# Supplementary Note: Substitutions in a Three-Helix Minibinder Against a Sigma-70 ECF-like HTH Domain

## The target surface and the starting design

The surface covered by the binder is a mixed one: a short stretch of helix, a strand edge carrying a tryptophan and a valine, and a proline-rich loop near the end of the chain. Acidic side chains are scattered among these greasy patches, with a few arginines nearby. The target is the RNA polymerase sigma-70 ECF-like HTH domain-containing protein from Microthrixaceae, and the sequence used may be one domain of it. Sigma factors help RNA polymerase recognise promoters.

Every structure and every binding outcome described here was computed; none was measured in an experiment.

Target sequence: MGSQVTPLDQLGNAVAVLRDAEAARDRAVAAALTGGATWAEIADVLGVSASAAHKRFRWVRVDPDTGVVWREPPLPR

Starting design, a 92-residue minibinder: SKREIIRFIKEVHRIYKEIMLSLLPQLEDPKWKRFLREVIEMMDYLGEKYLEAIEKSEDPEEIAKLAGLLLAYYEGLNQVIEKVAEEVARQQ

Structure prediction before any mutation:
């Protein structure tokens, strides 16, 4: 039986695409840092200030086995 | 108030932990199980340390900052939950 794509299904698909794109961006930032890129270079690509890039992406983690990306803040003082 | 903030954080933590624990037995691949276990362990540890710091502080600005960081962390774990759920679905 064929399925009909509803507007709510279309929204769900769009949300999934957005989530995947955000994860890809975060992985790319992590890879750029590992490759020696500066925060200024990363910020230029992202269209934000170096300070904003650092604040947003300094805590990105990538699990090497699964490729999953998330953020993990430092321990509090 | 600080007491209400702590109660809210504990409820959010419990919800995220329940979701992750429900997904954990559904994963077949050992690397995915290990990954999710490690995320759960770190979530418990960070939650404990942030709540301890909130409880010790008397500065409302510091409390708000700590609570904000911890809540943003939980919200960011939606990415983990989503990817784990995708892997469970892929196994079908």
């Amino acid at each position: 039986m064929g399925s009909q794509v509803t507007p709510l299904d279309q929204l769900g698909n769009a949300v999934a695409v957005l989530r995947d794109a955000e994860a890809a961006r975060d992985r790319a930032v992590a890879a750029a840092l590992t490759g020696g890129a500066t925060w200024a270079e990363i910020a230029d690509v992202l269209g934000v200030s170096a300070s904003a890039a650092h604040k947003r992406f300094r805590w990105v983690r990538v699990d090497p086995d699964t490729g999953v990306v998330w953020r993990e803040p430092p321990l509090p003082r | 108030s600080k007491r209400e903030i702590i109660r809210f954080i504990k409820e959010v933590h419990r919800i995220y932990k329940e979701i992750m624990l429900s997904l954990l037995p559904q994963l077949e691949d050992p690397k995915w199980k290990r990954f999710l276990r490690e995320v759960i362990e770190m979530m418990d540890y960070l939650g404990e340390k942030y709540l301890e710091a909130i409880e010790k502080s008397e500065d409302p600005e510091e409390i708000a900052k700590l609570a904000g960081l911890l809540l943003a962390y939980y919200e960011g774990l939606n990415q983990v939950i989503e990817k784990v759920a995708e892997e469970v679905a892929r196994q079908q």

In the starting model, two binder helices face the target. On helix 2, the binder's W32 and F35 cover the target's T66 and V68, with F35 also reaching D63 and W70. Further along, binder M42 lies against target E72, Y45 against L75, and K49 against L75 and P76. Binder Y50 sits on P73 and P76 and hydrogen-bonds to the backbone of P74. On helix 3, binder L69 meets W59, Y73 meets E72 and P73, V80 meets W70, and K83 meets V68. Binder E38 sits close to target D63, which carries the same negative charge.

Each trial below was compared with the current lead, meaning the best design up to that point. The starting design was the first lead.

## Trial 1: E38F

The substitution E38F, on binder helix 2, was predicted to be neutral. The glutamate had been near target D63, a pairing of like charges. Phenylalanine removed that charge and lay against target W70 instead. An aromatic contact in place of a mild repulsion might have been expected to help, but the contacts do not explain why no gain appeared. The starting design remained the current lead.

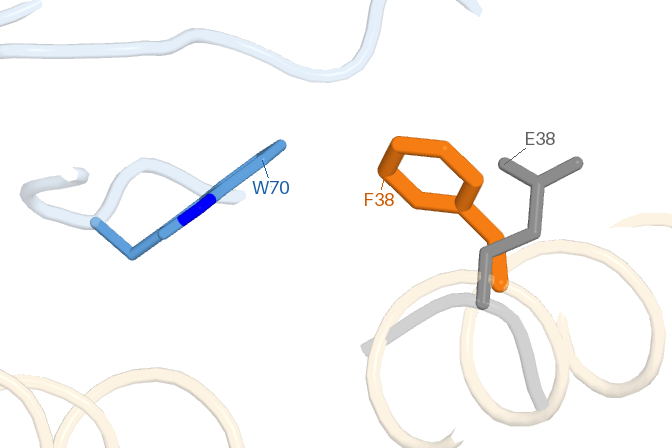
Close-up of E38F beside target residue W70, with the old side chain in gray, the new one in orange and the target's residues in blue. Here and below, any dashes link polar atoms that lie close in one sampled model; only those that persist from model to model count as bonds in the text.

## Trial 2: L46F and Q79Y

This trial paired L46F on helix 2 with Q79Y on helix 3, and the pair was predicted to be strongly deleterious. In the lead, binder L46 made only slight contact with target E72, P73 and L75, and Q79 only grazed V69 and W70. The model gave no reliable placement for the variant, so its new contacts cannot be read. One possible reason is that the bulkier phenylalanine fits poorly near the loop, but this trial cannot separate the two changes. The starting design stayed in the lead.

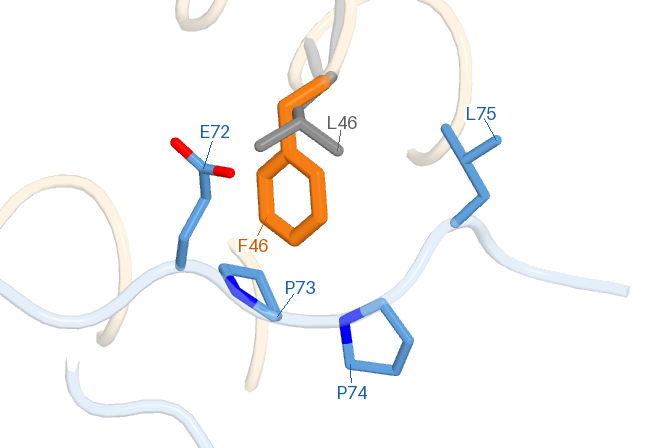
Close-up of L46F, with the variant laid onto the earlier design's pose, near target residues E72, P73, P74 and L75.

## Trial 3: M42R and Q79Y

Here M42R on helix 2 was combined with Q79Y on helix 3, and predicted binding was improved. Binder M42 had rested against target E72; R42 kept that contact and added a salt bridge to E72, despite having target R61, another positive charge, nearby. Y79 covered target R19, A23 and V69 and hydrogen-bonded to D20, where Q79 had done little. Binder E38 also gained a salt bridge to target R61. The likely benefit is a better match of charge and a larger contact area, though the pair does not show how much each change contributed. The double variant became the current lead.

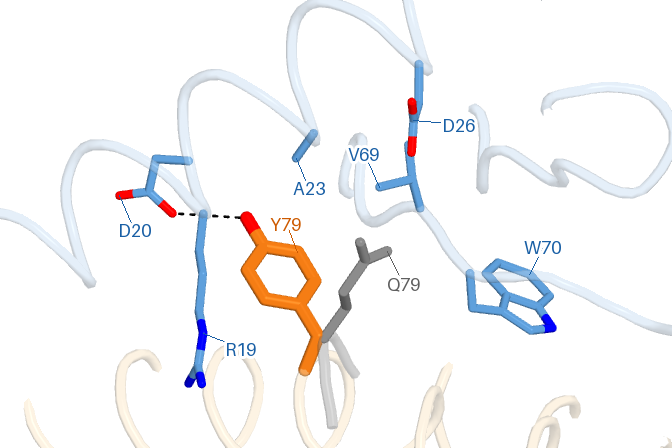
Close-up of Q79Y near target residues R19, D20, A23, D26, V69 and W70.

## Trial 4: Y79Q

The substitution Y79Q returned position 79 to glutamine while leaving R42 in place, and was predicted to be harmful. The contacts with target R19 and A23 and the hydrogen bond to D20 disappeared, leaving a light touch on V69 and W70. The salt bridge between binder E38 and target R61 was lost as well. With R42 unchanged, this comparison isolates the value of Y79 in the current lead: the smaller, non-aromatic glutamine probably cannot cover the same surface. Y79 was retained.

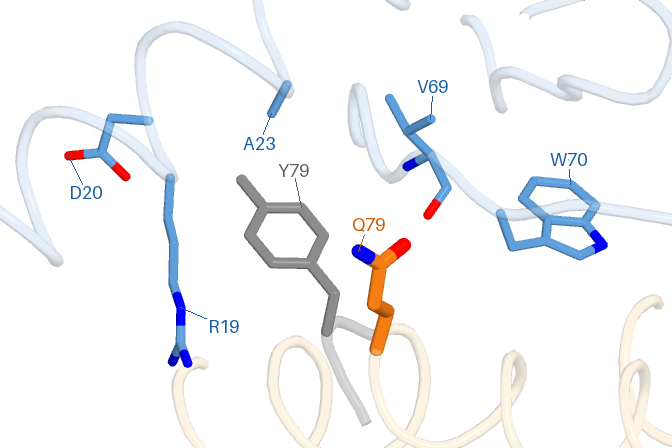
Close-up of Y79Q near target residues R19, D20, A23, V69 and W70.

## Trial 5: W32R and R42N

W32R and R42N, both on helix 2, were made together and were expected to give a much weaker binder. Binder W32 had covered target T66 and V68; R32 instead formed salt bridges with D63 and D65. At position 42, a hydrogen bond to target E72 replaced the salt bridge. Binder R34 lost its salt bridges to D63 and D65, while K31 gained one to D65 and V39 and L77 moved onto W70. The new charge pairs may not have repaid the lost tryptophan contact, but the two substitutions were not separated. The lead was unchanged.

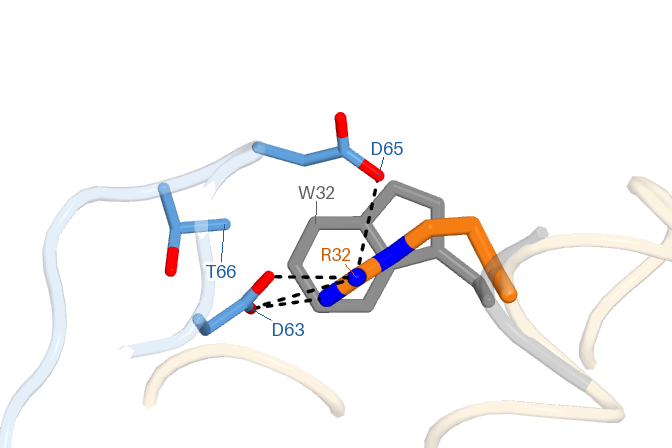
Close-up of W32R near target residues D63, D65 and T66, with the old binder laid onto the new pose.

## Trial 6: F35L

For F35L, at the centre of helix 2's contact with the strands, predicted binding was unchanged. Both phenylalanine and leucine touched target D63, T66, V68 and W70. With leucine, binder K31 also reached T66, and V39 and L77 reached W70. Leucine is smaller but still hydrophobic, which probably suffices here, with neighbours covering some of the surface. F35 stayed in the current lead.

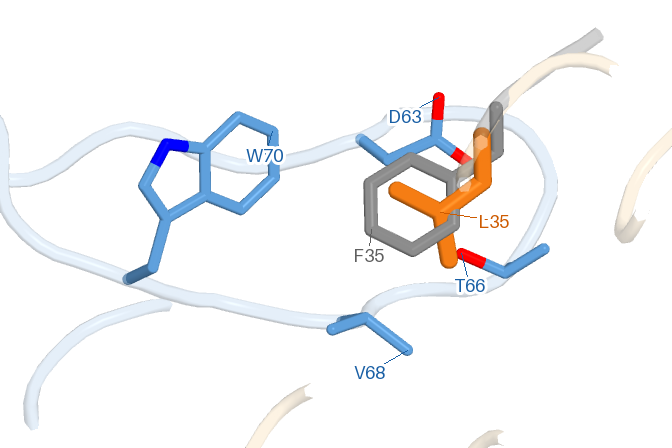
Close-up of F35L near target residues D63, T66, V68 and W70.

## Trial 7: L69M

L69M, on helix 3, was predicted to be harmless but no improvement. Binder L69 had rested against target W59, whereas M69 turned to P74. Both side chains are hydrophobic, and exchanging one greasy partner for another plausibly left the balance as it was. The lead kept L69.

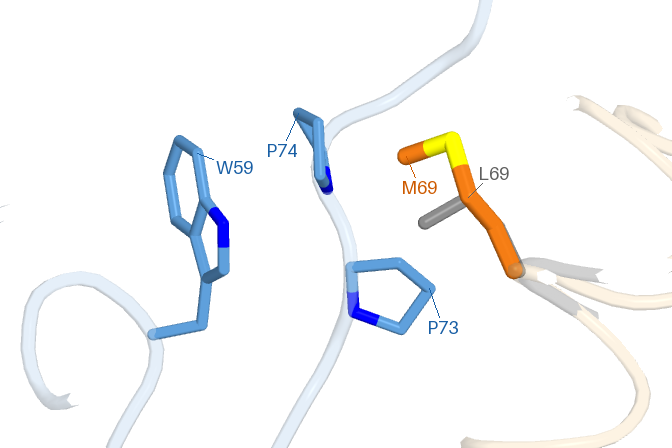
Close-up of L69M near target residues W59, P73 and P74.

## Trial 8: Y50R and E82A

Y50R on helix 2 was tried with E82A on helix 3, and the combination was predicted to diminish binding severely. R50 preserved the hydrogen bond to the backbone of target P74 and the contact with P76, but lost P73. E82 had made only marginal contact with target R19, and A82 made none that lasted. Binder R34 gained contact with D65, and L46 with L75. Losing the tyrosine's aromatic cover over the prolines is a plausible cause, although E82A may have contributed. Neither substitution was carried forward.

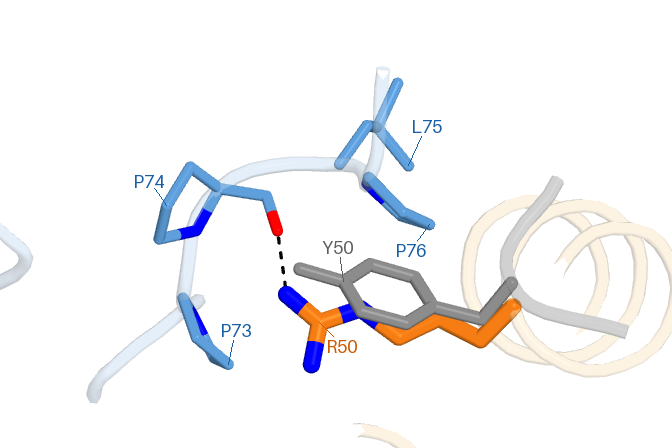
Close-up of Y50R near target residues P73, P74, L75 and P76.

## Trial 9: Y79D

With Y79D, on helix 3, the binder was expected to be weaker. Aspartate kept only a faint contact with target V69, giving up R19, A23 and the hydrogen bond to D20. The salt bridge from binder E38 to target R61 also vanished. The short, charged side chain probably cannot replace tyrosine's broad contact. The current lead still carried Y79.

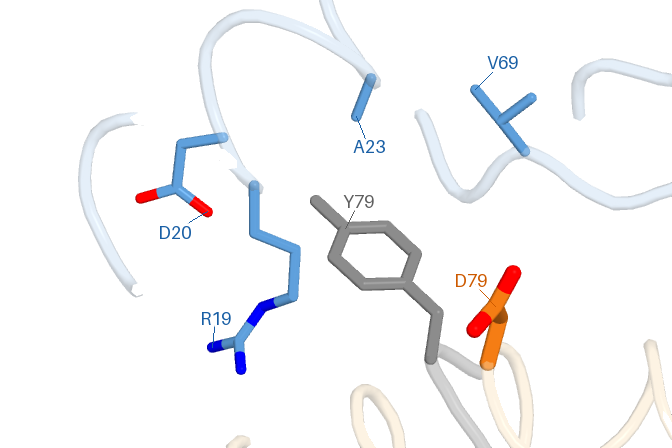
Close-up of Y79D near target residues R19, D20, A23 and V69.

## Trial 10: R42V

The substitution R42V, on helix 2, was predicted to be strongly harmful. In the lead, R42 lay against target E72 and formed a salt bridge with it, while tolerating nearby R61. The variant had no dependable modelled pose, so no replacement contacts can be described. Valine has no charge with which to answer E72, and that is the likeliest reason for the fall. R42 was kept.

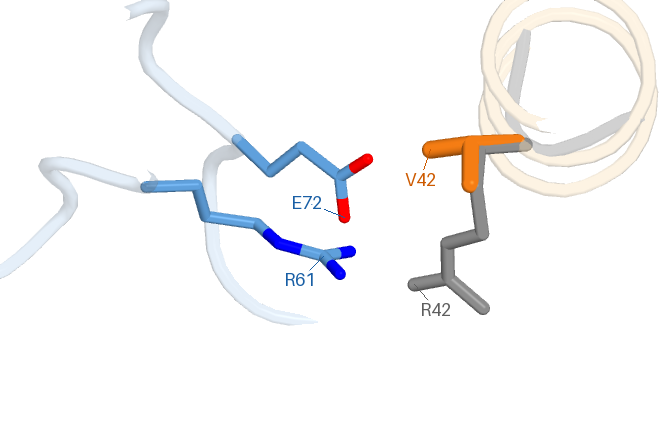
Close-up of R42V near target residues R61 and E72, with the variant laid onto the earlier design's pose.

## Trial 11: R34N

R34N, on helix 2, was predicted to be neutral. Binder R34 had formed salt bridges with target D63 and D65, and N34 held no lasting contact with the target. Losing two charge pairs without penalty suggests that they added little to the predicted binding, perhaps because they lay in water-exposed surroundings. The lead retained R34.

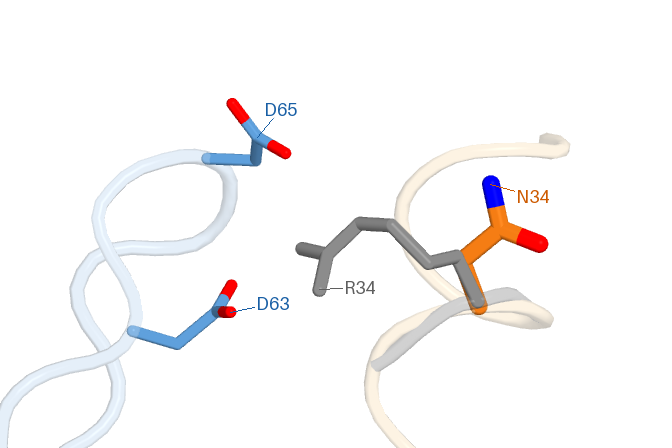
Close-up of R34N near target residues D63 and D65.

## Trial 12: K49G and L69V

K49G on helix 2 and L69V on helix 3 were introduced together, and predicted binding did not change. Binder K49 had rested on target L75 and P76, which G49 scarcely reached. V69 shifted from W59 to P73, while binder L66 picked up P76. That new contact may have offset part of the loss, but the separate effects remain unknown. Both original residues stayed in the lead.

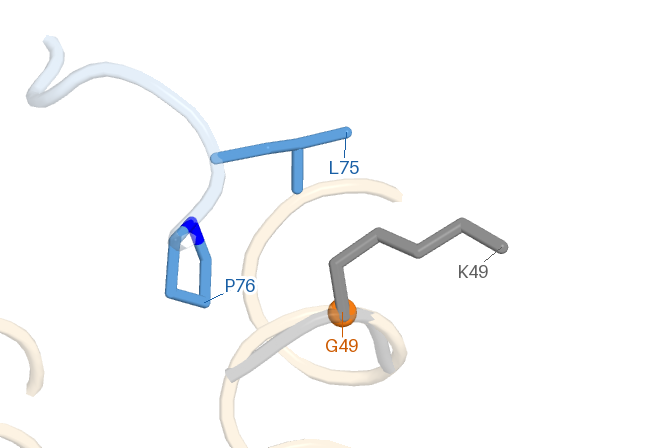
Close-up of K49G near target residues L75 and P76.

## Trial 13: K31R

The substitution K31R, near the start of helix 2, made no predicted difference. Lysine and arginine both lay against target D65. They share a positive charge, so the exchange probably preserved what matters at this acidic spot. K31 remained in the current lead.

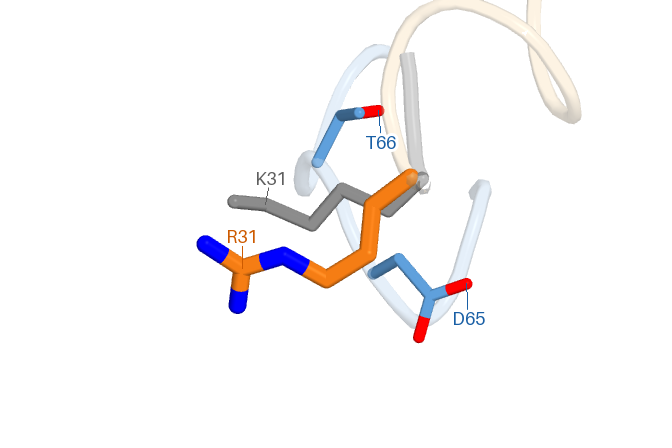
Close-up of K31R near target residues D65 and T66.

## Trial 14: Y50M

Y50M, on helix 2, was predicted to be deleterious. Methionine still covered target P73 and P76 but could not keep the side-chain hydrogen bond to the backbone of P74. Elsewhere, binder K49 lost P76 and L69 lost W59, while L46 gained L75. The missing polar group of tyrosine is a reasonable explanation, with the neighbouring losses perhaps adding to it. Y50 was kept.

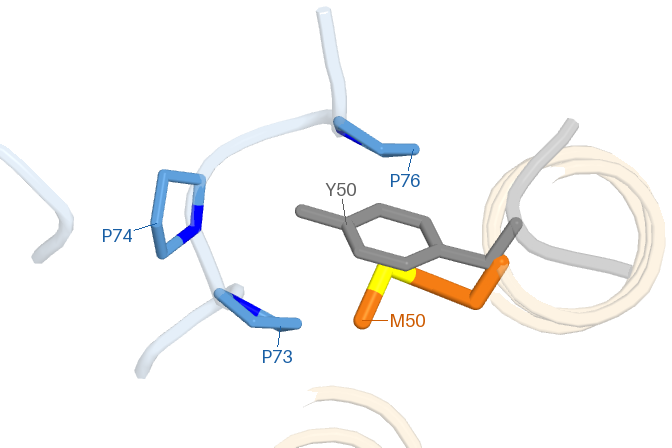
Close-up of Y50M near target residues P73, P74 and P76.

## Trial 15: F35L and Y79Q

F35L on helix 2 was paired with Y79Q on helix 3, and predicted binding was reduced. L35 again touched target D63, T66, V68 and W70, with added contacts from binder K31 to T66 and from V39 and L77 to W70. Q79 only brushed V69, losing tyrosine's other contacts. Since each change had been tried alone in this same lead, the decline most likely came from position 79. The lead did not change.

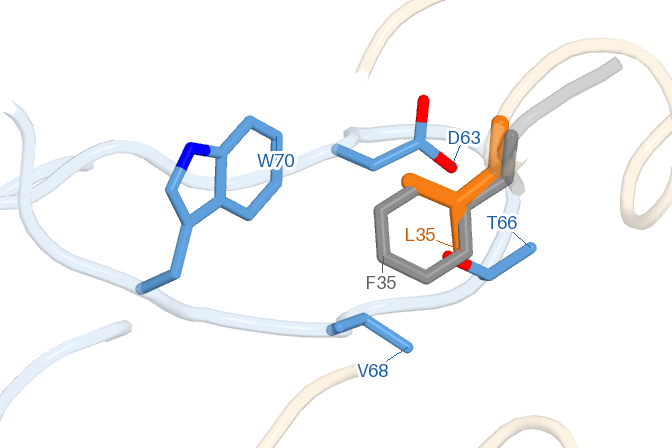
Close-up of F35L, from the pair with Y79Q, near target residues D63, T66, V68 and W70.

## Trial 16: Y79N

Y79N, on helix 3, was predicted to be harmful. Asparagine made a hydrogen bond to the backbone of target V69, but the contacts with R19, A23 and D20 were gone, as was the salt bridge between binder E38 and target R61. One new polar contact probably did not make up for the lost aromatic surface. Y79 stayed in place.

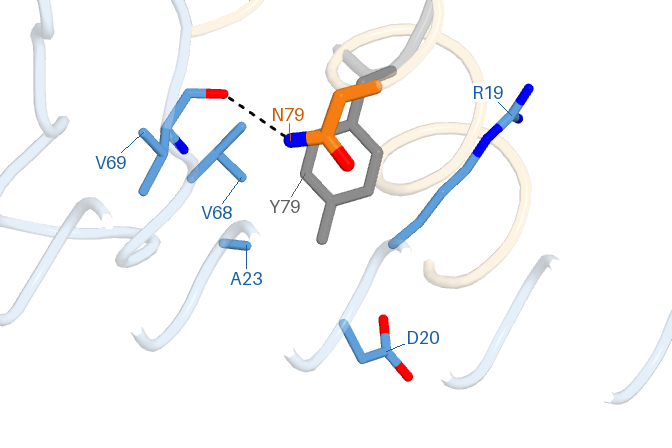
Close-up of Y79N near target residues R19, D20, A23, V68 and V69.

## Trial 17: Y45L

The substitution Y45L, on helix 2, was predicted to be beneficial. Tyrosine and leucine both rested against target L75, but with L45 in place the adjacent binder residue L46 also made contact with L75. A compact aliphatic side chain may suit this leucine better and leave room for its neighbour. The variant, carrying R42, L45 and Y79, became the current lead.

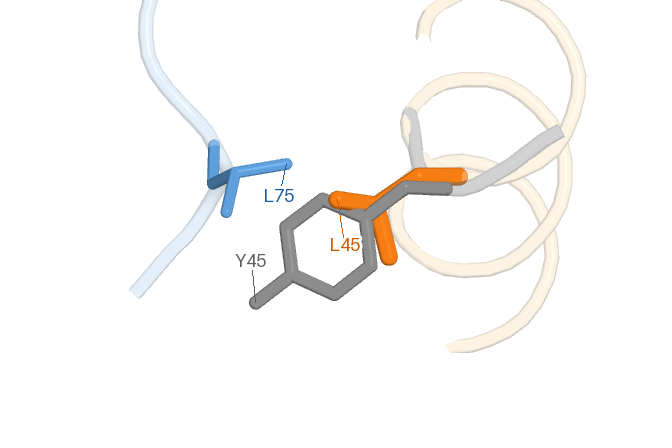
Close-up of Y45L near target residue L75.

## Trial 18: F35L and E75D

F35L on helix 2 and E75D on helix 3 were tested together in the new lead and were predicted to be neutral. L35 covered the same target residues as F35: D63, T66, V68 and W70. Binder K31 again reached T66, and V39 and L77 reached W70. Position 75 had no lasting target contact before or after, and its negative charge was preserved. Neither change was adopted.

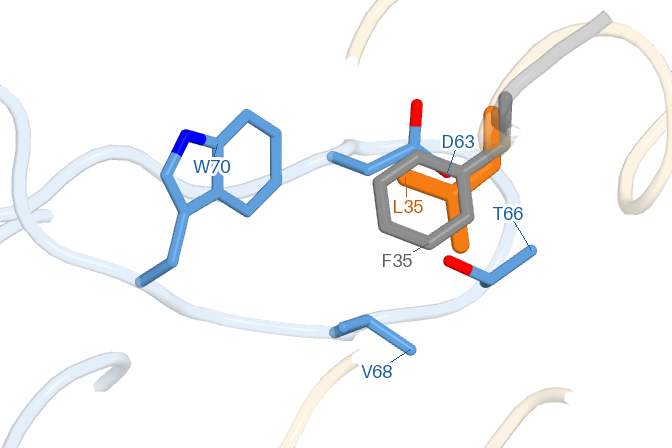
Close-up of F35L, from the pair with E75D, near target residues D63, T66, V68 and W70.

## Trial 19: R42K

For R42K, on helix 2, predicted binding held level. Lysine reproduced arginine's contacts: it lay against target E72, formed a salt bridge with it, and sat near the like-charged R61. The shared positive charge probably explains the equivalence. R42 was retained.

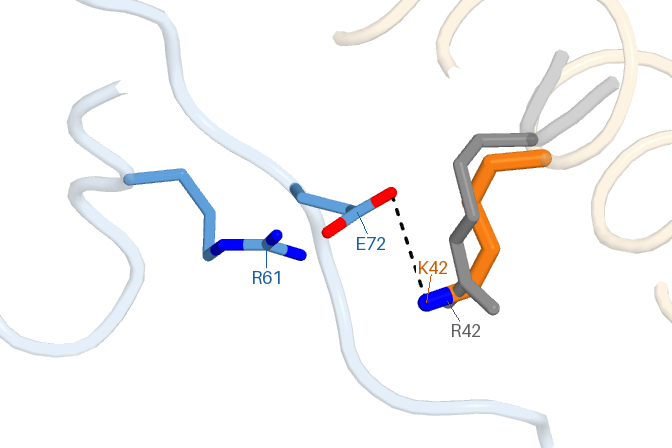
Close-up of R42K near target residues R61 and E72.

## The final design

The best design overall was the lead set by Y45L. It differs from the starting design by M42R, Y45L and Q79Y, and is predicted to be a far stronger binder, with a confidently modelled interface.

Final design: SKREIIRFIKEVHRIYKEIMLSLLPQLEDPKWKRFLREVIERMDLLGEKYLEAIEKSEDPEEIAKLAGLLLAYYEGLNYVIEKVAEEVARQQ

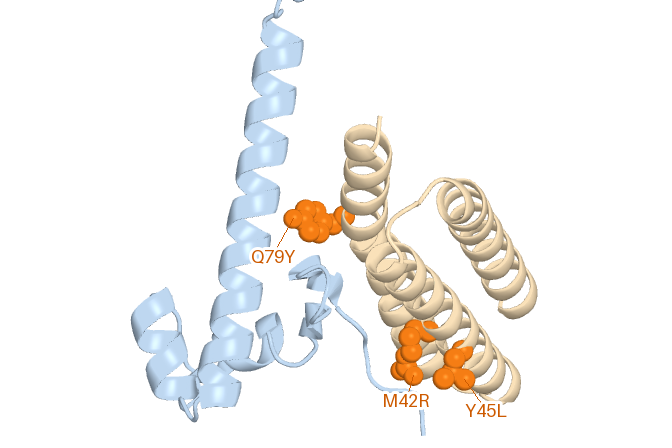
The whole final complex, with the target in pale blue, the binder in pale orange and the side chains that differ from the start shown as orange spheres.

## What this target wants from a binder

The predictions favor a positive side chain at binder position 42, facing target E72. Arginine and lysine were equivalent there, while valine was far worse. Asparagine also appeared in a much poorer design, but alongside W32R. M42R itself was never tested without Q79Y.

At position 79, they favor tyrosine, which covers target R19 and A23 and hydrogen-bonds to D20. Glutamine, aspartate and asparagine were all worse, so small or purely polar replacements are best avoided.

Position 50 also favors tyrosine, which combines contact with target P73 and P76 with a hydrogen bond to the backbone of P74. Methionine kept the former and arginine the latter, and both designs were predicted to be weaker, although arginine was tested only with E82A. At position 45, leucine is preferred to tyrosine against target L75.

Other positions are more forgiving. Position 35 accepts phenylalanine or leucine over the target's T66, V68 and W70, and position 69 accepts leucine or methionine. Arginine can replace lysine at position 31, and the salt bridges of R34 appear dispensable. K49G and L69V were tolerated as a pair, and E38F was neutral in the starting design, before R42 and Y79 were present.

Two cautions remain less certain. Replacing W32 with a charged residue looks risky, but was tried only with R42N. Enlarging L46 to phenylalanine is also suspect: its partner Q79Y later featured in an improved design, but L46F was never tested alone. Overall, the predictions favor hydrophobic cover over the strands and the proline-rich loop, tyrosines where a greasy contact and a hydrogen bond can be combined, and positive charge opposite E72. Extra salt bridges alone are a poor guide to improvement.